Scientist: The target is the bacterial HicB-like antitoxin of toxin-antitoxin system domain-containing protein: MEYTIKIFPDPEGDGDYIAEVEELYGCSAFCESQEIALQEIETAIQLWLETAKKHGKPIPLPKGSKIKDPKKRFNVIFPESLLKTVDEYRGKHGLKRSELLACAAERYMASAN

The starting minibinder is: QDYSNYSLKEKNEIIKEYEKEYENKISKETIKEYSKLSSEEIKYKIYSLQKEFKREIRKISKKKVKEKLKEIQIKFIEILLEIEDKLNQ

In silico complex, binder last:
């Protein structure tokens, strides 16, 4: 899994660079060069994950891992009246049919506990 | 400051003094002073402390900088996670 790393000049203008991990709040490294900051951010990620685990904090998934969740086409049979209602709702809210159905399935499974 | 003539024992004691100083700066009591700041502003203040700590330790011993930075980074992360919890109440 790969987290998103941002590298930018230190806002204080000291000539250092800051590397941050977008998905992990407070996970950072800083160095006199971008190359060293990239090396140190890997250590910071490991420290962050270990610390968060010790404190019982949820571990954010990398945004890249969501991109690696491939979509598959499949066919379903719906009652026509239900499909009409789905299409009216998604049209009102600017959603694709597949987006609405995926969200509804996730909610149902989360609440069916 | 030139530490080339210092003994290993002397260098270690100076490093311990800096480590204690930065631990006090990142304590929960000190971070309470940041209550008016956004989480982003608090994050950058803590980054500034990490940078200062790394810079000072490197002057004393390049070999020890990674080890000591790891120790203080765990404390920084713990504080940042607690701040995030308070902001999400």
């Amino acid at each position: 899994m790969e987290y998103t790393i941002k590298i930018f000049p230190d806002p204080e203008g000291d000539g250092d660079y800051i590397a941050e991990v977008e998905e992990l709040y407070g996970c950072s490294a800083f160095c006199e060069s971008q190359e060293i900051a990239l090396q140190e951010i890997e250590t910071a990620i490991q420290l962050w994950l270990e610390t968060a685990k010790k404190h019982g904090k949820p571990i954010p998934l990398p945004k890249g891992s969501k991109i690696k969740d491939p979509k598959k086409r499949f066919n379903v049979i719906f009652p026509e009246s239900l499909l009409k209602t789905v299409d009216e709702y998604r049209g009102k809210h600017g959603l694709k049919r597949s987006e609405l159905l995926a969200c509804a399935a996730e909610r149902y499974m989360a609440s069916a506990n | 400051q030139d530490y080339s003539n210092y003994s290993l024992k002397e260098k270690n004691e100076i490093i311990k003094e800096y480590e204690k100083e930065y631990e006090n700066k990142i304590s929960k009591e000190t971070i309470k002073e940041y209550s008016k700041l956004s989480s982003e502003e608090i994050k950058y203040k803590i980054y500034s402390l990490q940078k200062e700590f790394k810079r000072e330790i490197r002057k004393i011993s390049k070999k020890k900088v990674k080890e000591k930075l790891k120790e203080i980074q765990i404390k920084f992360i713990e504080i940042l996670l607690e701040i995030e919890d308070k902001l999400n109440q």

Colleague: All structures and binding changes here are computed predictions, not measurements.

Scientist: Imagine a mutant that differs only by K64N, at a binder loop lysine with no steady target contact. How would its affinity compare?

Colleague: Its predicted affinity is far higher, so it becomes the parent. The asparagine has no steady contact either. Elsewhere, binder K51 trades a salt bridge with target E12 for one with D16, while binder K54 and R58 lose their bonds to target F30 and E32. These shifts don't readily explain so large a gain.

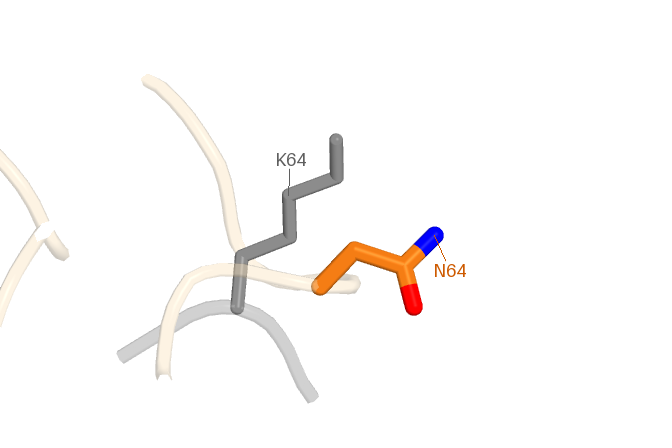
K64N, with no target residue near enough to draw; close-ups show old side chains in gray, new ones in orange and target residues in blue. Each close-up shows one of several predicted models, with close polar atoms joined by dashes; the discussion ignores those that don't recur across predictions.

Scientist: In the binder's fourth helix, L80 rests against target Y25 and G26. Would L80F help or hurt?

Colleague: It's predicted to help, and the parent takes it on. Phenylalanine meets the same two residues, while binder K43, Y47 and S48 gain contacts with target G26, I18 and E12, respectively. A broad ring probably covers more of the surface offered by a tyrosine and a glycine, which has no side chain.

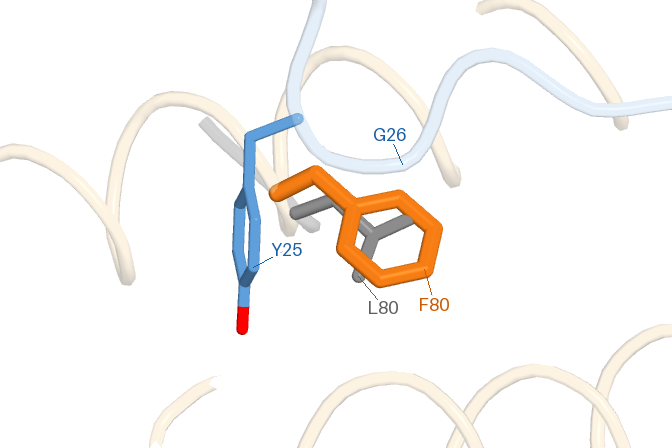
L80F with target Y25 and G26.

Scientist: In the binder's third helix, I42 only grazes target Y25, and L49 has no lasting contact. Could I42A with L49I boost binding?

Colleague: Yes, predicted binding improves, and both join the parent. A42 still just grazes Y25, and I49 stays out of contact. Binder R55 gains a salt bridge with target D16, while binder Y44 loses its hydrogen bond to target E20. The helix may settle differently, but neither mutation can be credited alone.

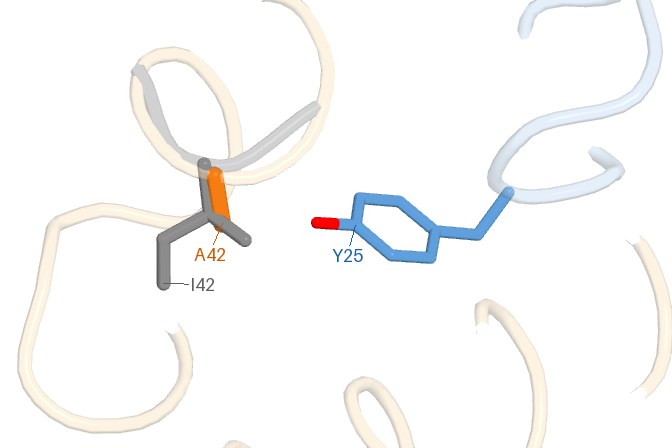
I42A with target Y25.

Scientist: Binder E13, in the first helix, and E52, in the third, have no steady partners on the target. Does E13K with E52K improve binding?

Colleague: No, the prediction is roughly neutral, so the parent stays. Neither lysine engages the target. Extra positive charge seems to offer little without an acidic partner to pair with.

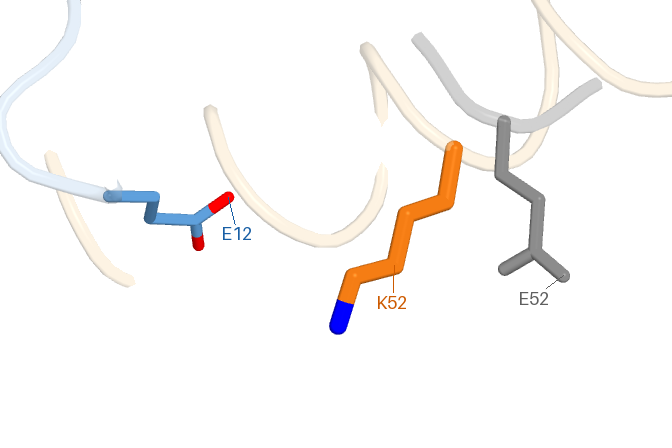
E52K with target E12.

Scientist: In the parent, third-helix K54 has no stable contact, and fourth-helix I83 leans on target Y25. Will the target be bound less tightly after K54F with I83V?

Colleague: No, about equally tightly in the model, and neither is kept. F54 finds no partner, V83 still reaches Y25, and binder K51 loses its salt bridge to target D16. The added ring apparently covers no useful target surface.

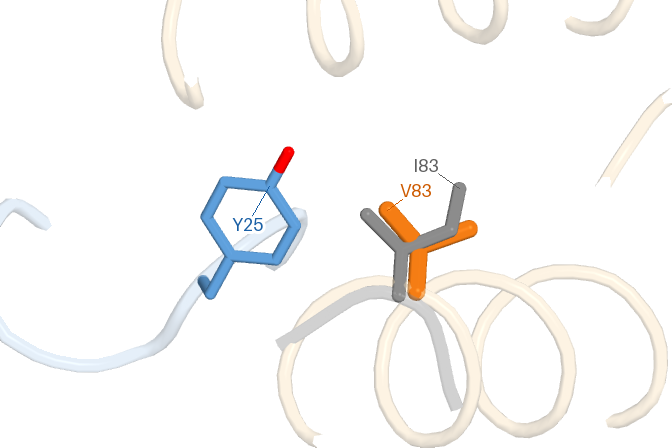
I83V with target Y25.

Scientist: Binder Y44, in the third helix, lies against target F8 and P11. Is binding better after Y44W, or not?

Colleague: Not better; predicted binding is about unchanged, so tyrosine stays. Tryptophan keeps both contacts and adds target I18. However, binder Y47 loses I18, binder S48 loses its hydrogen bond to target E12, and binder K51 no longer lies against target D16. The larger ring may gain only what its neighbours give up.

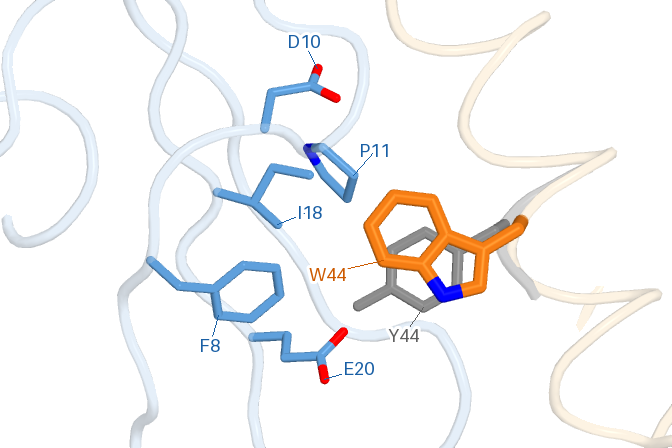
Y44W with target F8, D10, P11, I18 and E20.

Scientist: In the fourth helix, binder E78 touches and hydrogen-bonds to target H55, and binder L81 nestles among target W48, T51, A52 and K57. How would a mutant with E78F and L81A compare with the parent?

Colleague: It has lower predicted affinity and is dropped. F78 touches target T51 and H55 but cannot make the hydrogen bond. A81 reaches only target K57, and binder D85 no longer rests against that lysine. Losing leucine's hydrophobic contacts is a plausible cause, though either mutation could contribute.

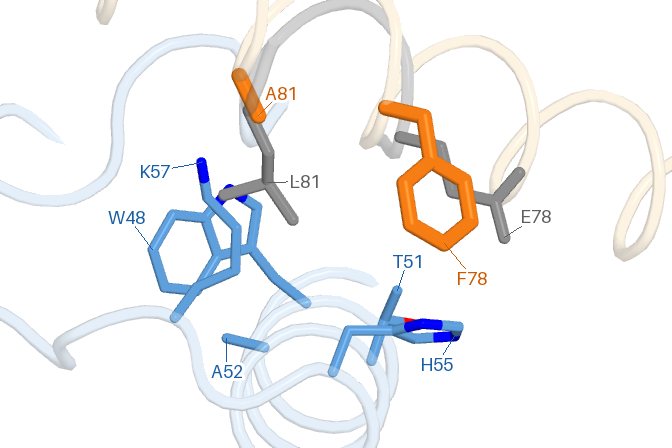
L81A and E78F with target W48, T51, A52, H55 and K57.

Scientist: Binder Y18, in the first helix, makes no regular contact with the target. Would Y18V help or hurt?

Colleague: Neither, really, by the prediction, so the parent stands. Valine also stays clear of the target, which probably explains why removing the ring matters so little to the interface.

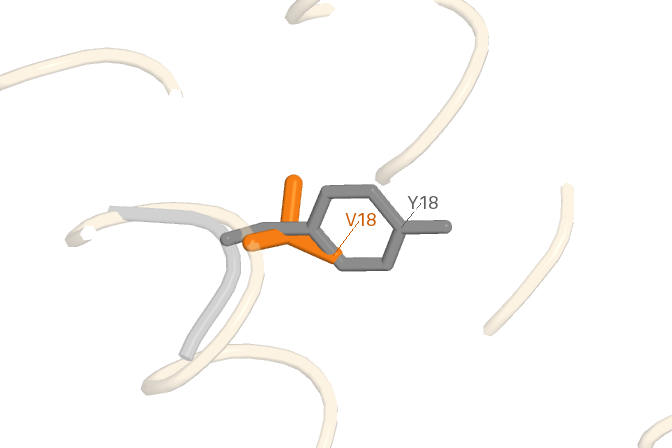
Y18V, with no target residue near enough to draw.

Scientist: Could E52K alone boost binding, replacing that unpaired glutamate in the binder's third helix?

Colleague: No, binding is expected to stay level, and it isn't kept. The lysine again forms no steady contact. Sharing a helix with interface residues doesn't seem enough to give it a salt bridge.

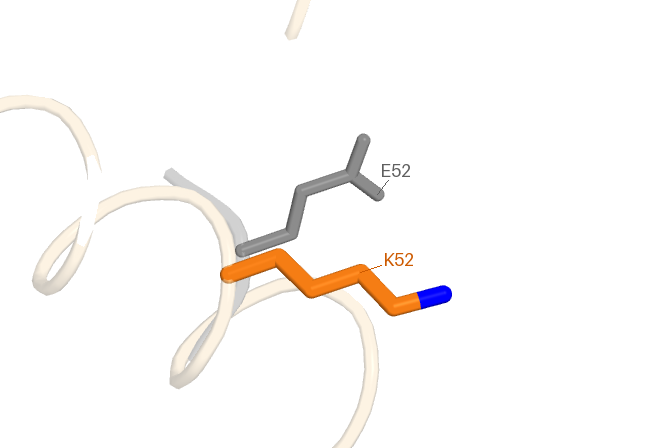
E52K, with no target residue close enough to show.

Scientist: Take binder Y44, against target F8 and P11, and binder L81, against target W48, T51, A52 and K57. Does Y44L with L81V improve binding?

Colleague: No, it makes predicted binding worse, so both are discarded. L44 has no steady contact, and V81 retains only K57. Binder E84 gains a salt bridge with target K57, but binder I83 and D85 no longer sit snugly against target Y25 and K57. Both smaller side chains probably fall short of their hydrophobic patches, though their effects can't be separated.

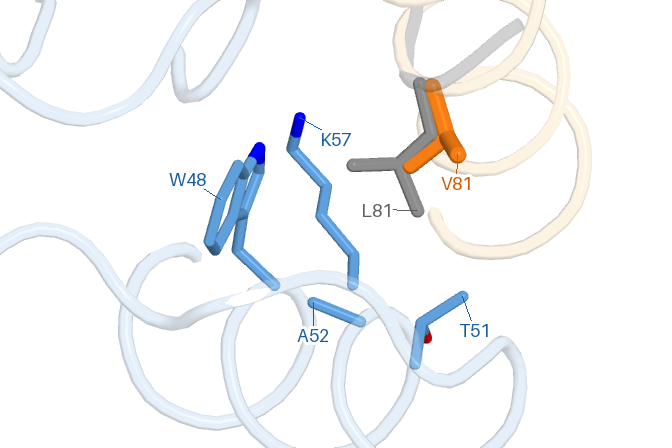
L81V with target W48, T51, A52 and K57.

Scientist: Return to binder I83, beside target Y25. Will the target be held less tightly after I83V alone?

Colleague: No, the predicted hold is about the same, and the parent keeps isoleucine. Valine still touches Y25, so the extra methyl group looks dispensable.

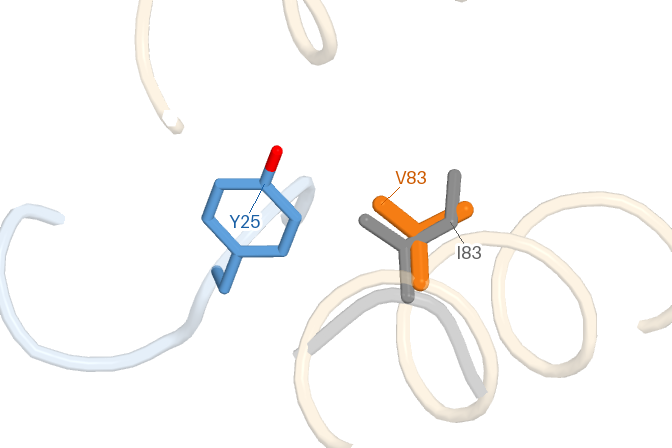
I83V with target Y25, the old binder overlaid on the new pose.

Scientist: Binder Q50, in the third helix, lies against target F30. Is binding better after Q50W, or not?

Colleague: Not better; it's modelled as about level and isn't adopted. Tryptophan touches target S28 as well as F30. Binder Y47 gains contact with target E20 and a hydrogen bond to S28, but leaves G26. Binder S48 and R55 lose their polar links to target E12 and D16. The gains and losses plausibly cancel.

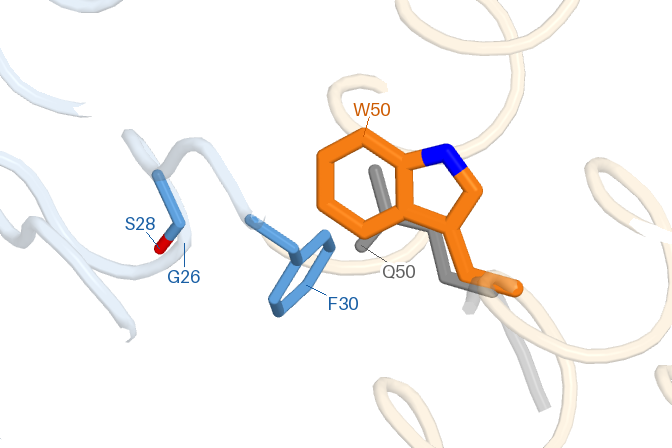
Q50W with target G26, S28 and F30.

Scientist: Imagine only K16E, at a lysine in the binder's first helix with no steady target partner. How would affinity compare?

Colleague: Predicted affinity is comparable, and the parent is retained. Glutamate has no partner either, so the charge reversal is probably too remote to matter.

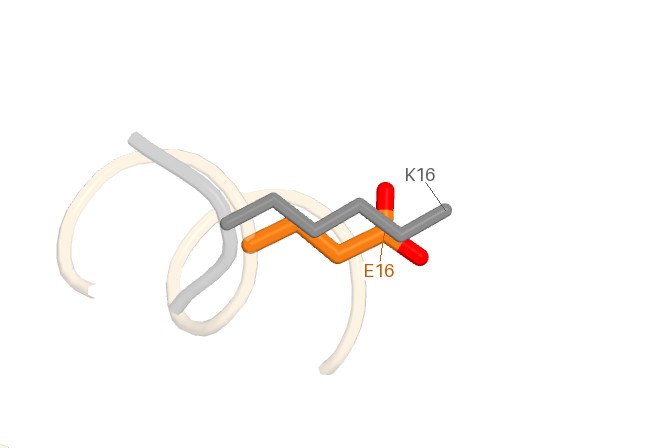
K16E, with no target residue near enough to draw.

Scientist: Binder K70, in the fourth helix, touches target L47. Would K70F help or hurt?

Colleague: Neither, in the model, so lysine stays. Phenylalanine keeps L47 and adds target T43. Lysine's long hydrocarbon stem may already supply the nonpolar contact that is useful here.

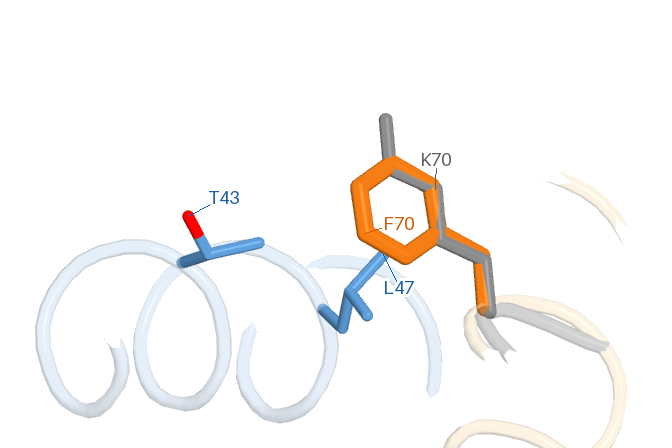
K70F with target T43 and L47.

Scientist: Binder E78 both rests on target H55 and hydrogen-bonds to it. Could E78D boost binding?

Colleague: No, computed binding stays level, and glutamate remains. The shorter aspartate keeps the hydrogen bond without resting on H55, and binder L81 loses contact with target K57. Those two lost contacts appear to matter little here.

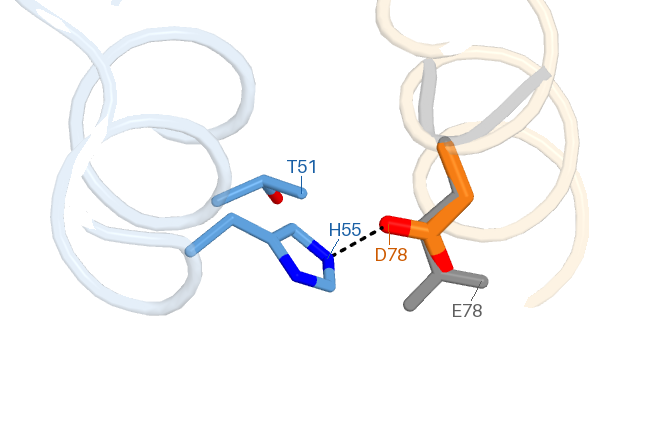
E78D with target T51 and H55, the old binder overlaid on the new pose.

Scientist: Binder E13 is off the interface, while I83 touches target Y25. Does E13K with I83V improve binding?

Colleague: No, it's predicted to be roughly neutral, and neither is carried forward. K13 makes no steady contact, and V83 now only brushes Y25, suggesting again that this contact is a minor one.

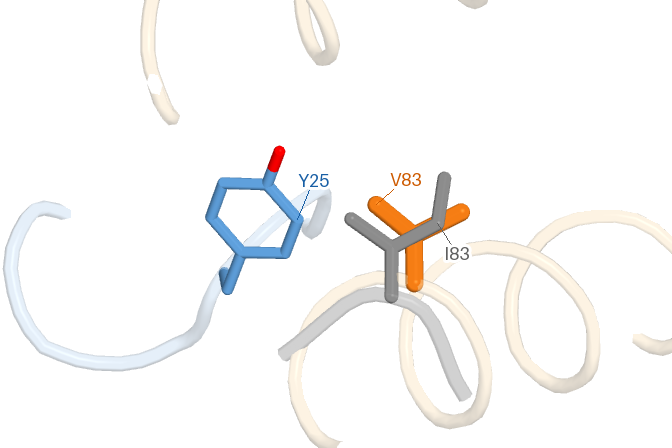
I83V with target Y25.

Scientist: Which design comes out best overall?

Colleague: The one carrying I42A, L49I, K64N and L80F. Its interface is modelled with confidence, and it is predicted to bind far better than the starting design: QDYSNYSLKEKNEIIKEYEKEYENKISKETIKEYSKLSSEEAKYKIYSIQKEFKREIRKISKKNVKEKLKEIQIKFIEIFLEIEDKLNQ

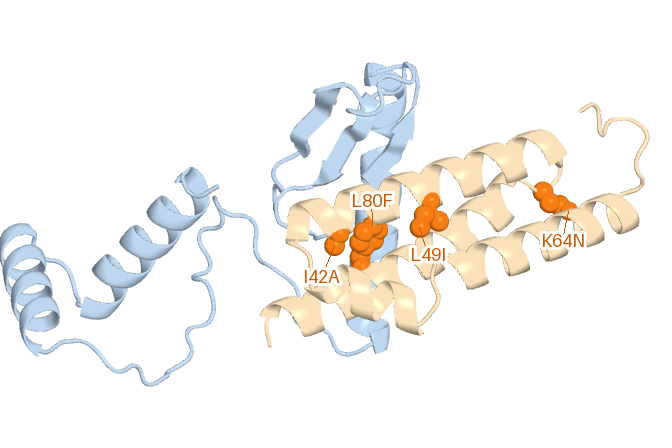
The whole final complex, with the target in pale blue, the binder in pale orange and side chains that differ from the start as orange spheres.

Scientist: So what does this target want from a binder?

Colleague: The predictions favor two helices with different chemistry. The binder's fourth helix supplies a hydrophobic face: I74 and I77 meet target L47, and L81 fits against target W48, T51 and A52. Over target Y25 and G26, phenylalanine at binder position 80 beats leucine. Either acidic residue at binder position 78 can hydrogen-bond to target H55, and isoleucine or valine serves at 83.

On the third helix, the favored design has an aromatic ring at 44 against target F8 and P11, and another at 47 across target I18, S28 and F30. Binder K43, K51 and R55 supply positive charge for target E20, D10, D14 and D16, though these three, like Y47, I74 and I77, are supported by modelled contacts alone. The predictions also favor binder N64 and the A42 and I49 pair, for reasons the contacts leave unclear.

Avoid shrinking binder L81, since both mutants that do so weaken predicted binding, although each carries a second mutation. Expect little from charge reversals off the interface, or from bulkier rings at binder positions 44, 50, 54 and 70.